Changing an antibody Fv against a B12-binding domain-containing protein

Target, a B12-binding domain-containing protein: MKSKIRILIGKPGLDGHDRGAKIVARCLRDAGFEVIYTGLHQTPEMIVNTAIQEDVDAIGLSILSGAHNHLFPEVIRLLKENNAHDIKLFGGGIIPEDEITQLKKLGVAQIFTPGTDTRDIVEWVKNNVG

Starting Fv, with VH and VL each numbered sequentially: VH: QVQLQESGPGLVKPSETLSLTCTVSGFSLRVLLLHWVRQAPGKGLEWLGVIIGIGQARYNTPFTSRLTISVDTSKNQFSLKLSSVTAADTAVYYCARISVRGLTHWGQGTLVTVSS VL: EIVLTQSPDFQSVTPKEKVTITCRASQSVDHRLHWYQQKPDQSPKLLIKHASTLQSGIPSRFSGSGSGTDFTLTINSLEAEDAATYYCQQKHSRELTFGQGTKLEIK

Structure prediction before any mutation:
């Protein structure tokens, strides 16, 4: 019996835009994944604490506020400090392509742009998480 | 390096409250990943609970009425109180920290004996 | 509550032999099962996380397998220092539980 993938979907920082994150969370649940949605305004510490305590396989960060250059590296740092960097980190938001490249070098497994079909996110999780 | 050290009284009378402190050093306590586990003499390991946030803990079901777990982040201290103890609560008490999804860092343990 | 039942409770073993310890869960824990070693008068030490992933610094003679309800810890070529009690532990549910332990002694 294949293990059920557990995914945390988080909205760190002061970002109040959660419609896309809720849609992604629902699509992942409909695809058979276990999804923990943290709600709005989570700190990197809160995200990492929940991810480790719930033993998730992946963290998806939804960032529309442009704070990605701080929030993604801080989550990566906290995961490494807690020896939990095997948890896949992915995200979405309005992020310039050169900054996506830098975030991937830091350890972000994938970043999805606005307008990405949620079915592509589901397929990526199926092929890359677990 | 991360270090965990349990402290508290070694002897507690029946019906009283057992109080233990775990002092964390060598690590900034920004993410709360601390558990309590005990082991009665000659017996197996028993999970007691975990701190999941400031003022929030999750307890093993049999202990929910007697157990309080708390954290003081200013002192890097993680605490356990177990009320109404009996001889069955005699055990080595460990604090432990989760890392890489297992309990990777353990204190040395402290024996608490419940006896008249 | 998820009950973990280990087998055997006790085994007397010969160095260089292959040793197998089993852990059965009362309900599925997916891959969220871990193995610990505890030597006398010492704290437990994590060996295997997530059924099969070897913890850093643990010798390669240790391995784990299984998923769902049936799990196995294997020591391929036992060494004298492996005499200890071994525990499985699940973190699938909100409450952690441990197996009752398996004690290995050297003949």
């Amino acid at each position: 019996m294949k293990s059920k993938i557990r995914i945390l979907i988080g909205k760190p920082g002061l970002d109040g835009h959660d419609r896309g994150a809720k849609i992604v969370a629902r699509c992942l649940r409909d695809a058979g994944f276990e999804v923990i949605y943290t709600g709005l305004h989570q700190t990197p510490e809160m995200i990492v604490n929940t991810a480790i305590q719930e033993d998730v396989d992946a963290i998806g960060l939804s960032i529309l506020s442009g704070a990605h250059n701080h929030l993604f590296p801080e989550v990566i740092r906290l995961l490494k400090e807690n020896n939990a960097h095997d948890i896949k980190l992915f995200g979405g938001g309005i992020i310039p392509e050169d900054e996506i490249t830098q975030l991937k070098k830091l350890g972000v497994a994938q970043i999805f742009t606005p307008g990405t079909d949620t079915r592509d996110i589901v397929e990526w999780v199926k092929n890359n998480v677990g | 390096q991360v270090q965990l050290q349990e402290s508290g009284p070694g002897l507690v009378k029946p019906s009283e409250t057992l109080s233990l402190t775990c002092t964390v050093s060598g690590f900034s306590l920004r993410v709360l990943l601390l558990h309590w586990v005990r082991q009665a003499p000659g017996k197996g390991l028993e999970w007691l609970g975990v701190i999941i946030g400031i003022g929030q803990a999750r307890y093993n079901t049999p202990f929910t009425s007697r157990l309080t777990i708390s954290v003081d982040t200013s002192k890097n201290q993680f605490s356990l109180k177990l009320s109404s103890v009996t001889a069955a609560d005699t055990a080595v008490y460990y604090c432990a920290r989760i890392s890489v999804r297992g309990l990777t860092h353990w204190g040395q343990g402290t024996l608490v004996t419940v006896s008249s | 509550e998820i009950v973990l039942t280990q087998s055997p409770d006790f085994q007397s073993v010969t160095p260089k032999e292959k040793v197998t310890i089993t852990c059965r869960a009362s309900q599925s824990v997916d891959h969220r099962l871990h193995w610990y070693q505890q030597k006398p008068d010492q704290s437990p030490k994590l060996l295997i996380k997530h059924a099969s992933t070897l913890q850093s610094g643990i010798p390669s003679r240790f391995s784990g397998s299984g998923s769902g309800t049936d799990f196995t810890l294997t020591i391929n070529s036992l060494e004298a220092e492996d005499a200890a009690t071994y525990y499985c532990q699940q973190k699938h549910s909100r409450e952690l539980t441990f197996g009752q332990g398996t004690k290995l002694e050297i003949k």

Every structure and effect described here comes from comparing computer predictions of the interface, and none is measured.

1. Q: Is the mutant with VH R30H, S99R and R101E predicted to retain, exceed or fall short of the starting design's binding? A: It falls far short, with no reliable placement on the target. VH R30 originally forms salt bridges with target E45 and E74, and VH R101 with target D55, D57 and D86, while VH S99 makes little contact. Putting glutamate among those aspartates probably causes repulsion, although no change is tested alone.

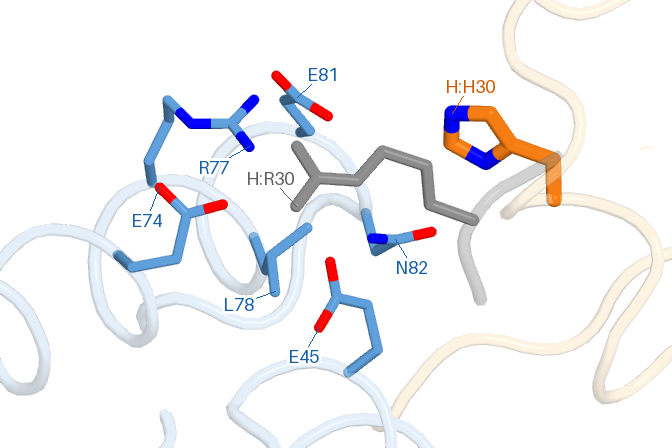
VH R30H overlaid on the parent's pose near target E45, E74 and R77, with the old side chain gray, the new one orange and target residues blue. In every panel, a dashed line is a polar contact in that particular model; the discussion ignores those that don't recur across predictions.

2. Q: Is VH R101K with VL D30G and R32Y expected to increase affinity? A: No; a large decrease is expected, and the binding arrangement becomes uncertain. In the parent sequence, both arginines pair with target D55 and D57, and VL D30 rests against target S3. Tyrosine lacks arginine's charge and lysine offers fewer hydrogen bonds, so either could weaken the hold on this acidic loop.

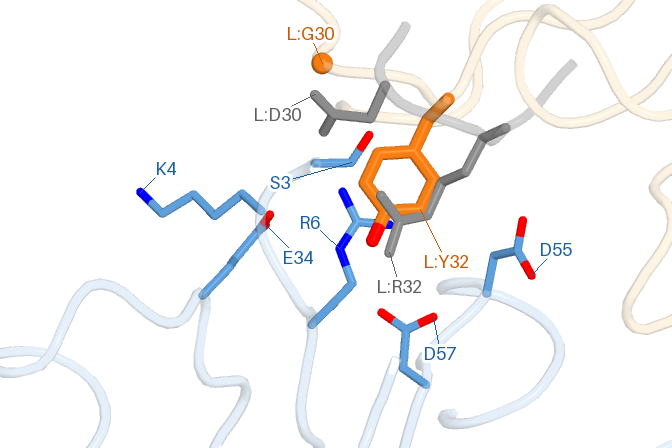
VL R32Y and D30G beside target S3, R6, D55 and D57.

3. Q: Does VH I52Y sacrifice predicted binding strength? A: No, strength is preserved, but without a gain the change is not kept. This CDR-H2 position trades a backbone hydrogen bond to target N49 for packing against target Q53, which may roughly compensate.

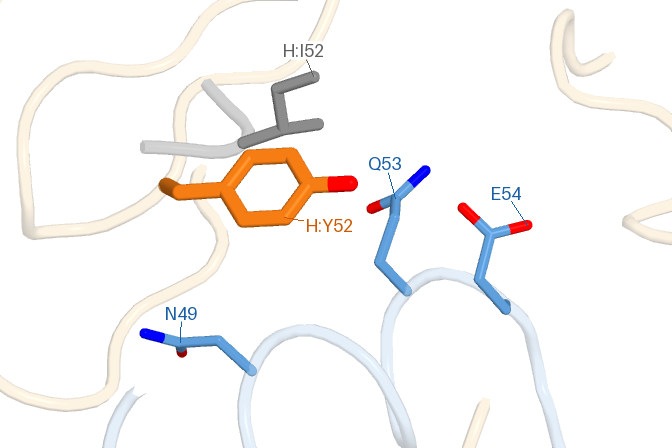
VH I52Y with target N49, Q53 and E54.

4. Q: Should the mutant with VH L32T, VH L33T and VL R32K retain, exceed or fall short of the parent sequence's computed binding? A: It falls far short and cannot be placed reliably. Beforehand, the VH L32 backbone bonds to target Q53, VH L33 lies against target I52 and N82, and VL R32 grips the acidic loop. Lysine may substitute poorly despite its charge, but the threonines could also be responsible.

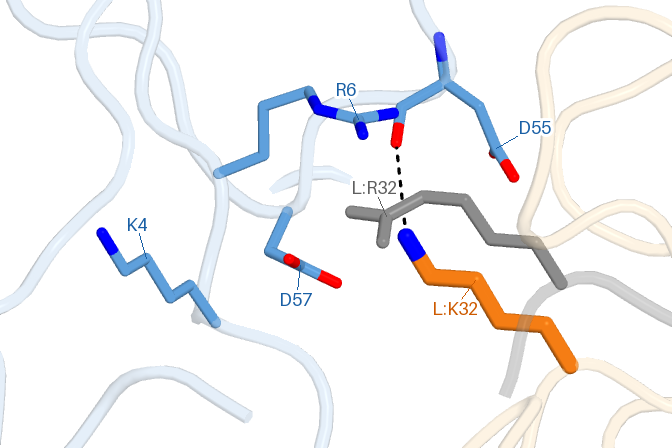
VL R32K among target K4, R6, D55 and D57.

5. Q: Are VH V50I, VH R58A and VL D30G together expected to increase affinity? A: No; little difference is expected, and the parent sequence stays. VH position 50 still only grazes target Q53, and VL G30 loses most contact with target S3. The salt bridge from VH R58 to target E54 disappears, but VL R94 forms one instead, possibly cushioning the loss.

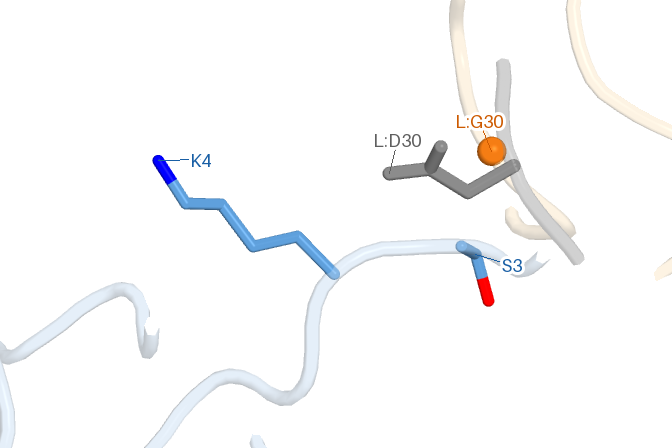
VL D30G next to target S3 and K4.

6. Q: Does VH L33Q sacrifice modelled binding strength? A: No, it holds about level, and the change is set aside. Leucine contacts target I52 and N82, whereas glutamine contacts target I52 and Q53 and hydrogen-bonds to the target N49 backbone. Lost backbone hydrogen bonds from VH I51 and I52 may offset that gain.

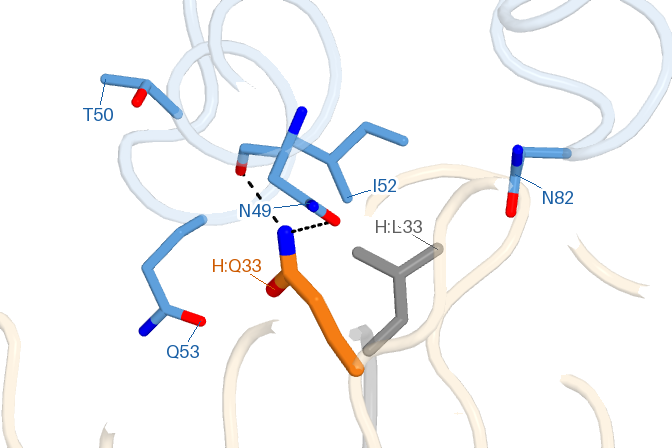
VH L33Q with target N49, I52, Q53 and N82.

7. Q: Is the VL R32W mutant predicted to retain, exceed or fall short of the parent sequence's binding? A: It falls far short, yielding no dependable complex. Although close to the positive target R6, this CDR-L1 arginine forms salt bridges with target D55 and D57 and bonds to the D55 backbone. A bulky, neutral ring apparently cannot replace that network.

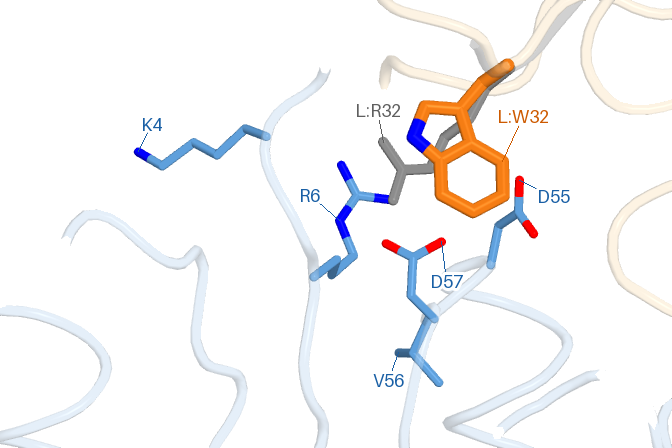
VL R32W overlaid on the parent's pose near target R6, D55 and D57.

8. Q: Is VH R97G expected to increase affinity? A: No; a decrease is expected, and the antibody's placement becomes uncertain. This CDR-H3 arginine hydrogen-bonds to target N82. Glycine removes the side chain and may also loosen the loop.

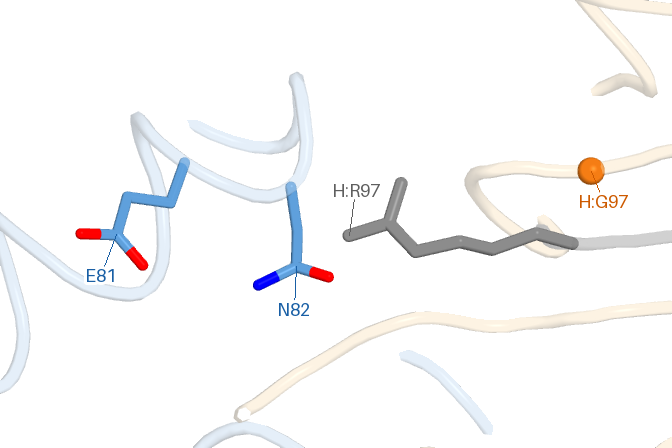
VH R97G beside target E81 and N82.

9. Q: Does VH V31R sacrifice predicted binding strength? A: No, strength is about the same, and valine stays. In CDR-H1, valine nestles against target E45, V48, N49 and L78, whereas arginine only brushes E45. New contacts from VH H35 to target Q53 and from VH R101 to target I87 may make up the difference.

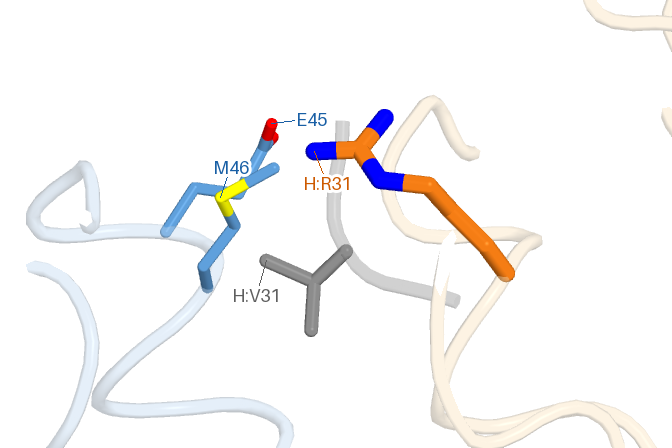
VH V31R near target E45 and M46, with the parent overlaid on the mutant's pose.

10. Q: Does the VL H31Y mutant retain, exceed or fall short of the parent sequence's computed binding? A: It exceeds it and becomes the parent sequence. Histidine engages target S3 and D57, while tyrosine keeps only the hydrogen bond to D57. VH R101 gains packing against target I87, but that also happens in mutants with no benefit, so the contacts leave this improvement unexplained.

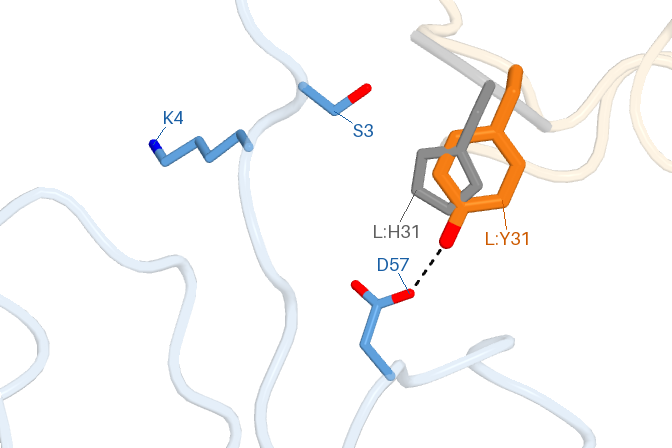
VL H31Y with target S3, K4 and D57.

11. Q: Is VL R32L expected to increase affinity, with VL Y31 now beside it? A: No; a large decrease is expected, and no trustworthy arrangement emerges. Leucine cannot reproduce arginine's salt bridges to target D55 and D57. Since it fares as badly as tryptophan, lost polar bonding is a likelier cause than excess bulk.

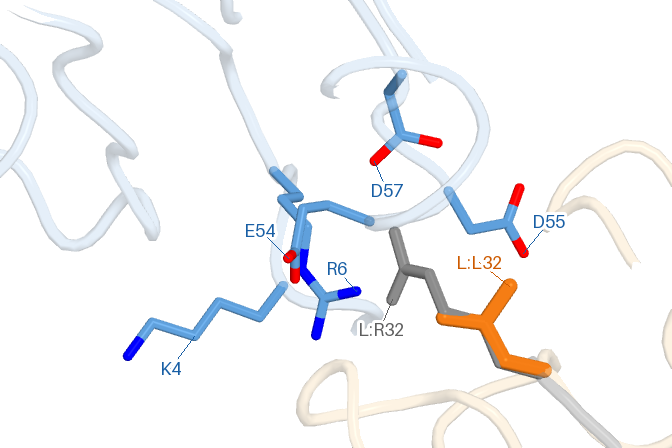
VL R32L overlaid on the parent's pose near target R6, D55 and D57.

12. Q: Does VH V100D sacrifice modelled binding strength? A: No, strength improves, and the change is carried forward. Aspartate keeps valine's packing against target N83 and adds a backbone-to-backbone hydrogen bond with target N82, present at the start but absent from the parent sequence. A polar side chain may suit these asparagines and help CDR-H3 settle against them.

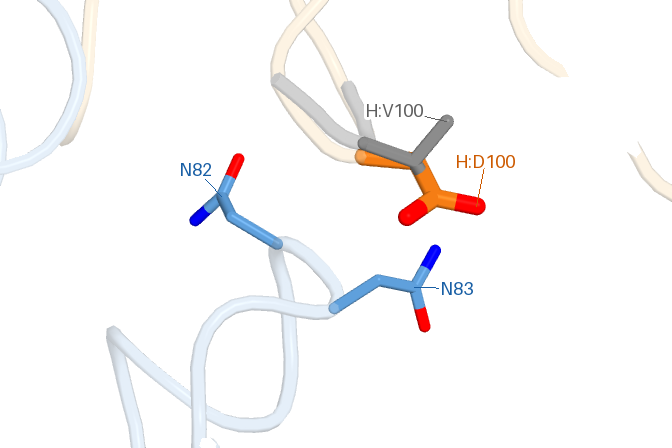
VH V100D beside target N82 and N83.

13. Q: Is the mutant with VH L33E, G53E and R97S predicted to retain, exceed or fall short of the parent sequence's binding? A: It falls far short. VH L33 covers target N49, I52 and Q53, but glutamate keeps only Q53. VH E53 finds no lasting partner where glycine skimmed target N49, and VH S97 loses the bond to target N82. Added negative charge near an acidic surface may compound these losses, though the effects cannot be separated.

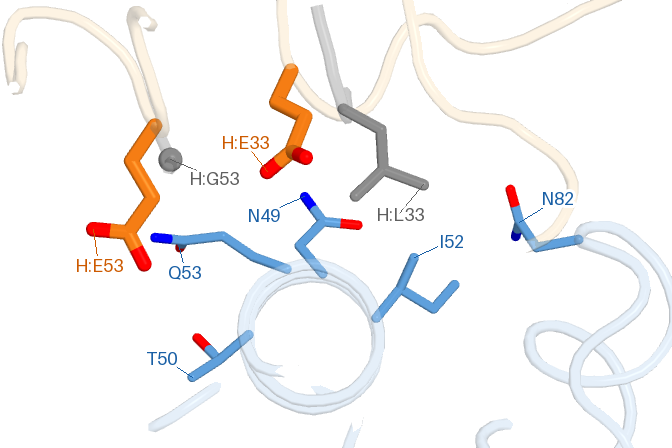
VH L33E and G53E with target N49, I52, Q53 and N82.

14. Q: Are VH R97Y, VH S99R and VL H50N together expected to increase affinity? A: No; a large decrease is expected. VH R99 bonds to the target E81 backbone, where serine made only glancing contacts nearby. However, the hydrogen bonds from VH R97 to target N82 and from VL H50 to target D55 vanish, as does the salt bridge from VH R30 to target E74. Together these losses probably outweigh the gain.

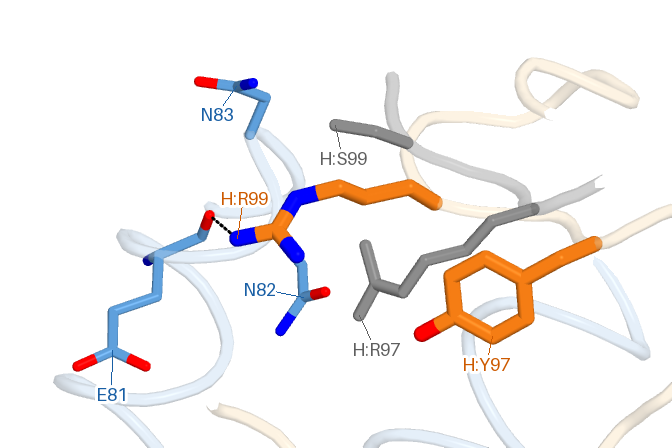
VH S99R and R97Y near target E81, N82 and N83.

15. Q: Do VH R30S, G53Y and S99Y sacrifice predicted binding strength? A: No, strength improves, and all are kept. VH S30 gives up salt bridges to target E74 and E81 but also removes a positive charge near target R77. At positions that hardly reached the target before, VH Y53 lies against target M46 and VH Y99 against target N82 and N83. The rings plausibly fill unused space, but no single change can be credited.

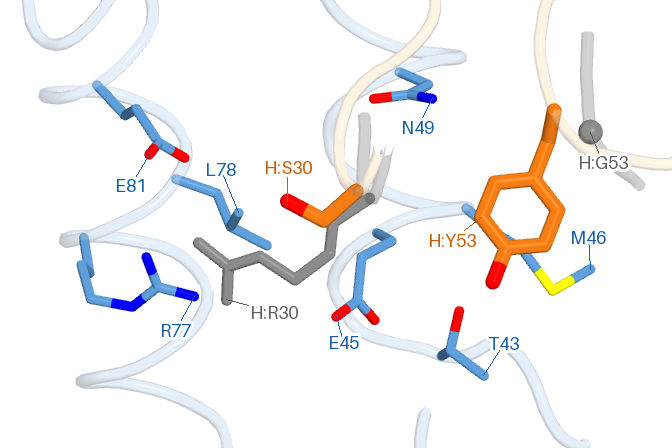
VH R30S and G53Y with target E45, M46, N49, R77 and E81.

The best design combines VH R30S, G53Y, S99Y and V100D with VL H31Y, and is predicted to bind far better than the start: VH: QVQLQESGPGLVKPSETLSLTCTVSGFSLSVLLLHWVRQAPGKGLEWLGVIIYIGQARYNTPFTSRLTISVDTSKNQFSLKLSSVTAADTAVYYCARIYDRGLTHWGQGTLVTVSS VL: EIVLTQSPDFQSVTPKEKVTITCRASQSVDYRLHWYQQKPDQSPKLLIKHASTLQSGIPSRFSGSGSGTDFTLTINSLEAEDAATYYCQQKHSRELTFGQGTKLEIK

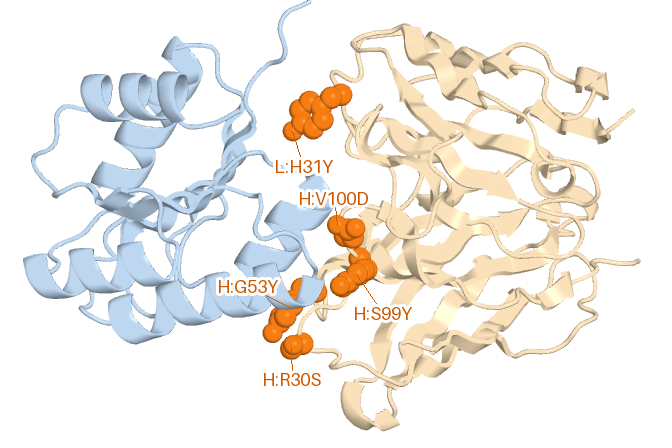
The whole final complex, with the target pale blue, the antibody pale orange and side chains that differ from the start as orange spheres.

The predictions favor arginines facing the target's acidic loop residues. The clearest case is VL R32, which pairs with target D55 and D57. VH R101, bridging to target D55 and D86, and VL H50, bonding to target D55, also look worth keeping, although they change only in combinations. Arginine is favored at VH 97 too, even though its bond to target N82 is not evident in the final complex.

Around this charged core, the predictions favor tyrosine at VL 31, aspartate at VH 100 and, as a set, serine at VH 30 with tyrosines at VH 53 and 99. Against the helix bearing target N49, I52 and Q53, VH 33 accepts uncharged leucine or glutamine, while VH 31, 52 and 58 tolerate the changes tried. The predictions disfavor hydrophobic replacements for VL R32 and, less certainly, glutamate at VH 33, 53 or 101. Charge is best judged locally, since even this acidic target accepts an aspartate beside its neutral asparagines.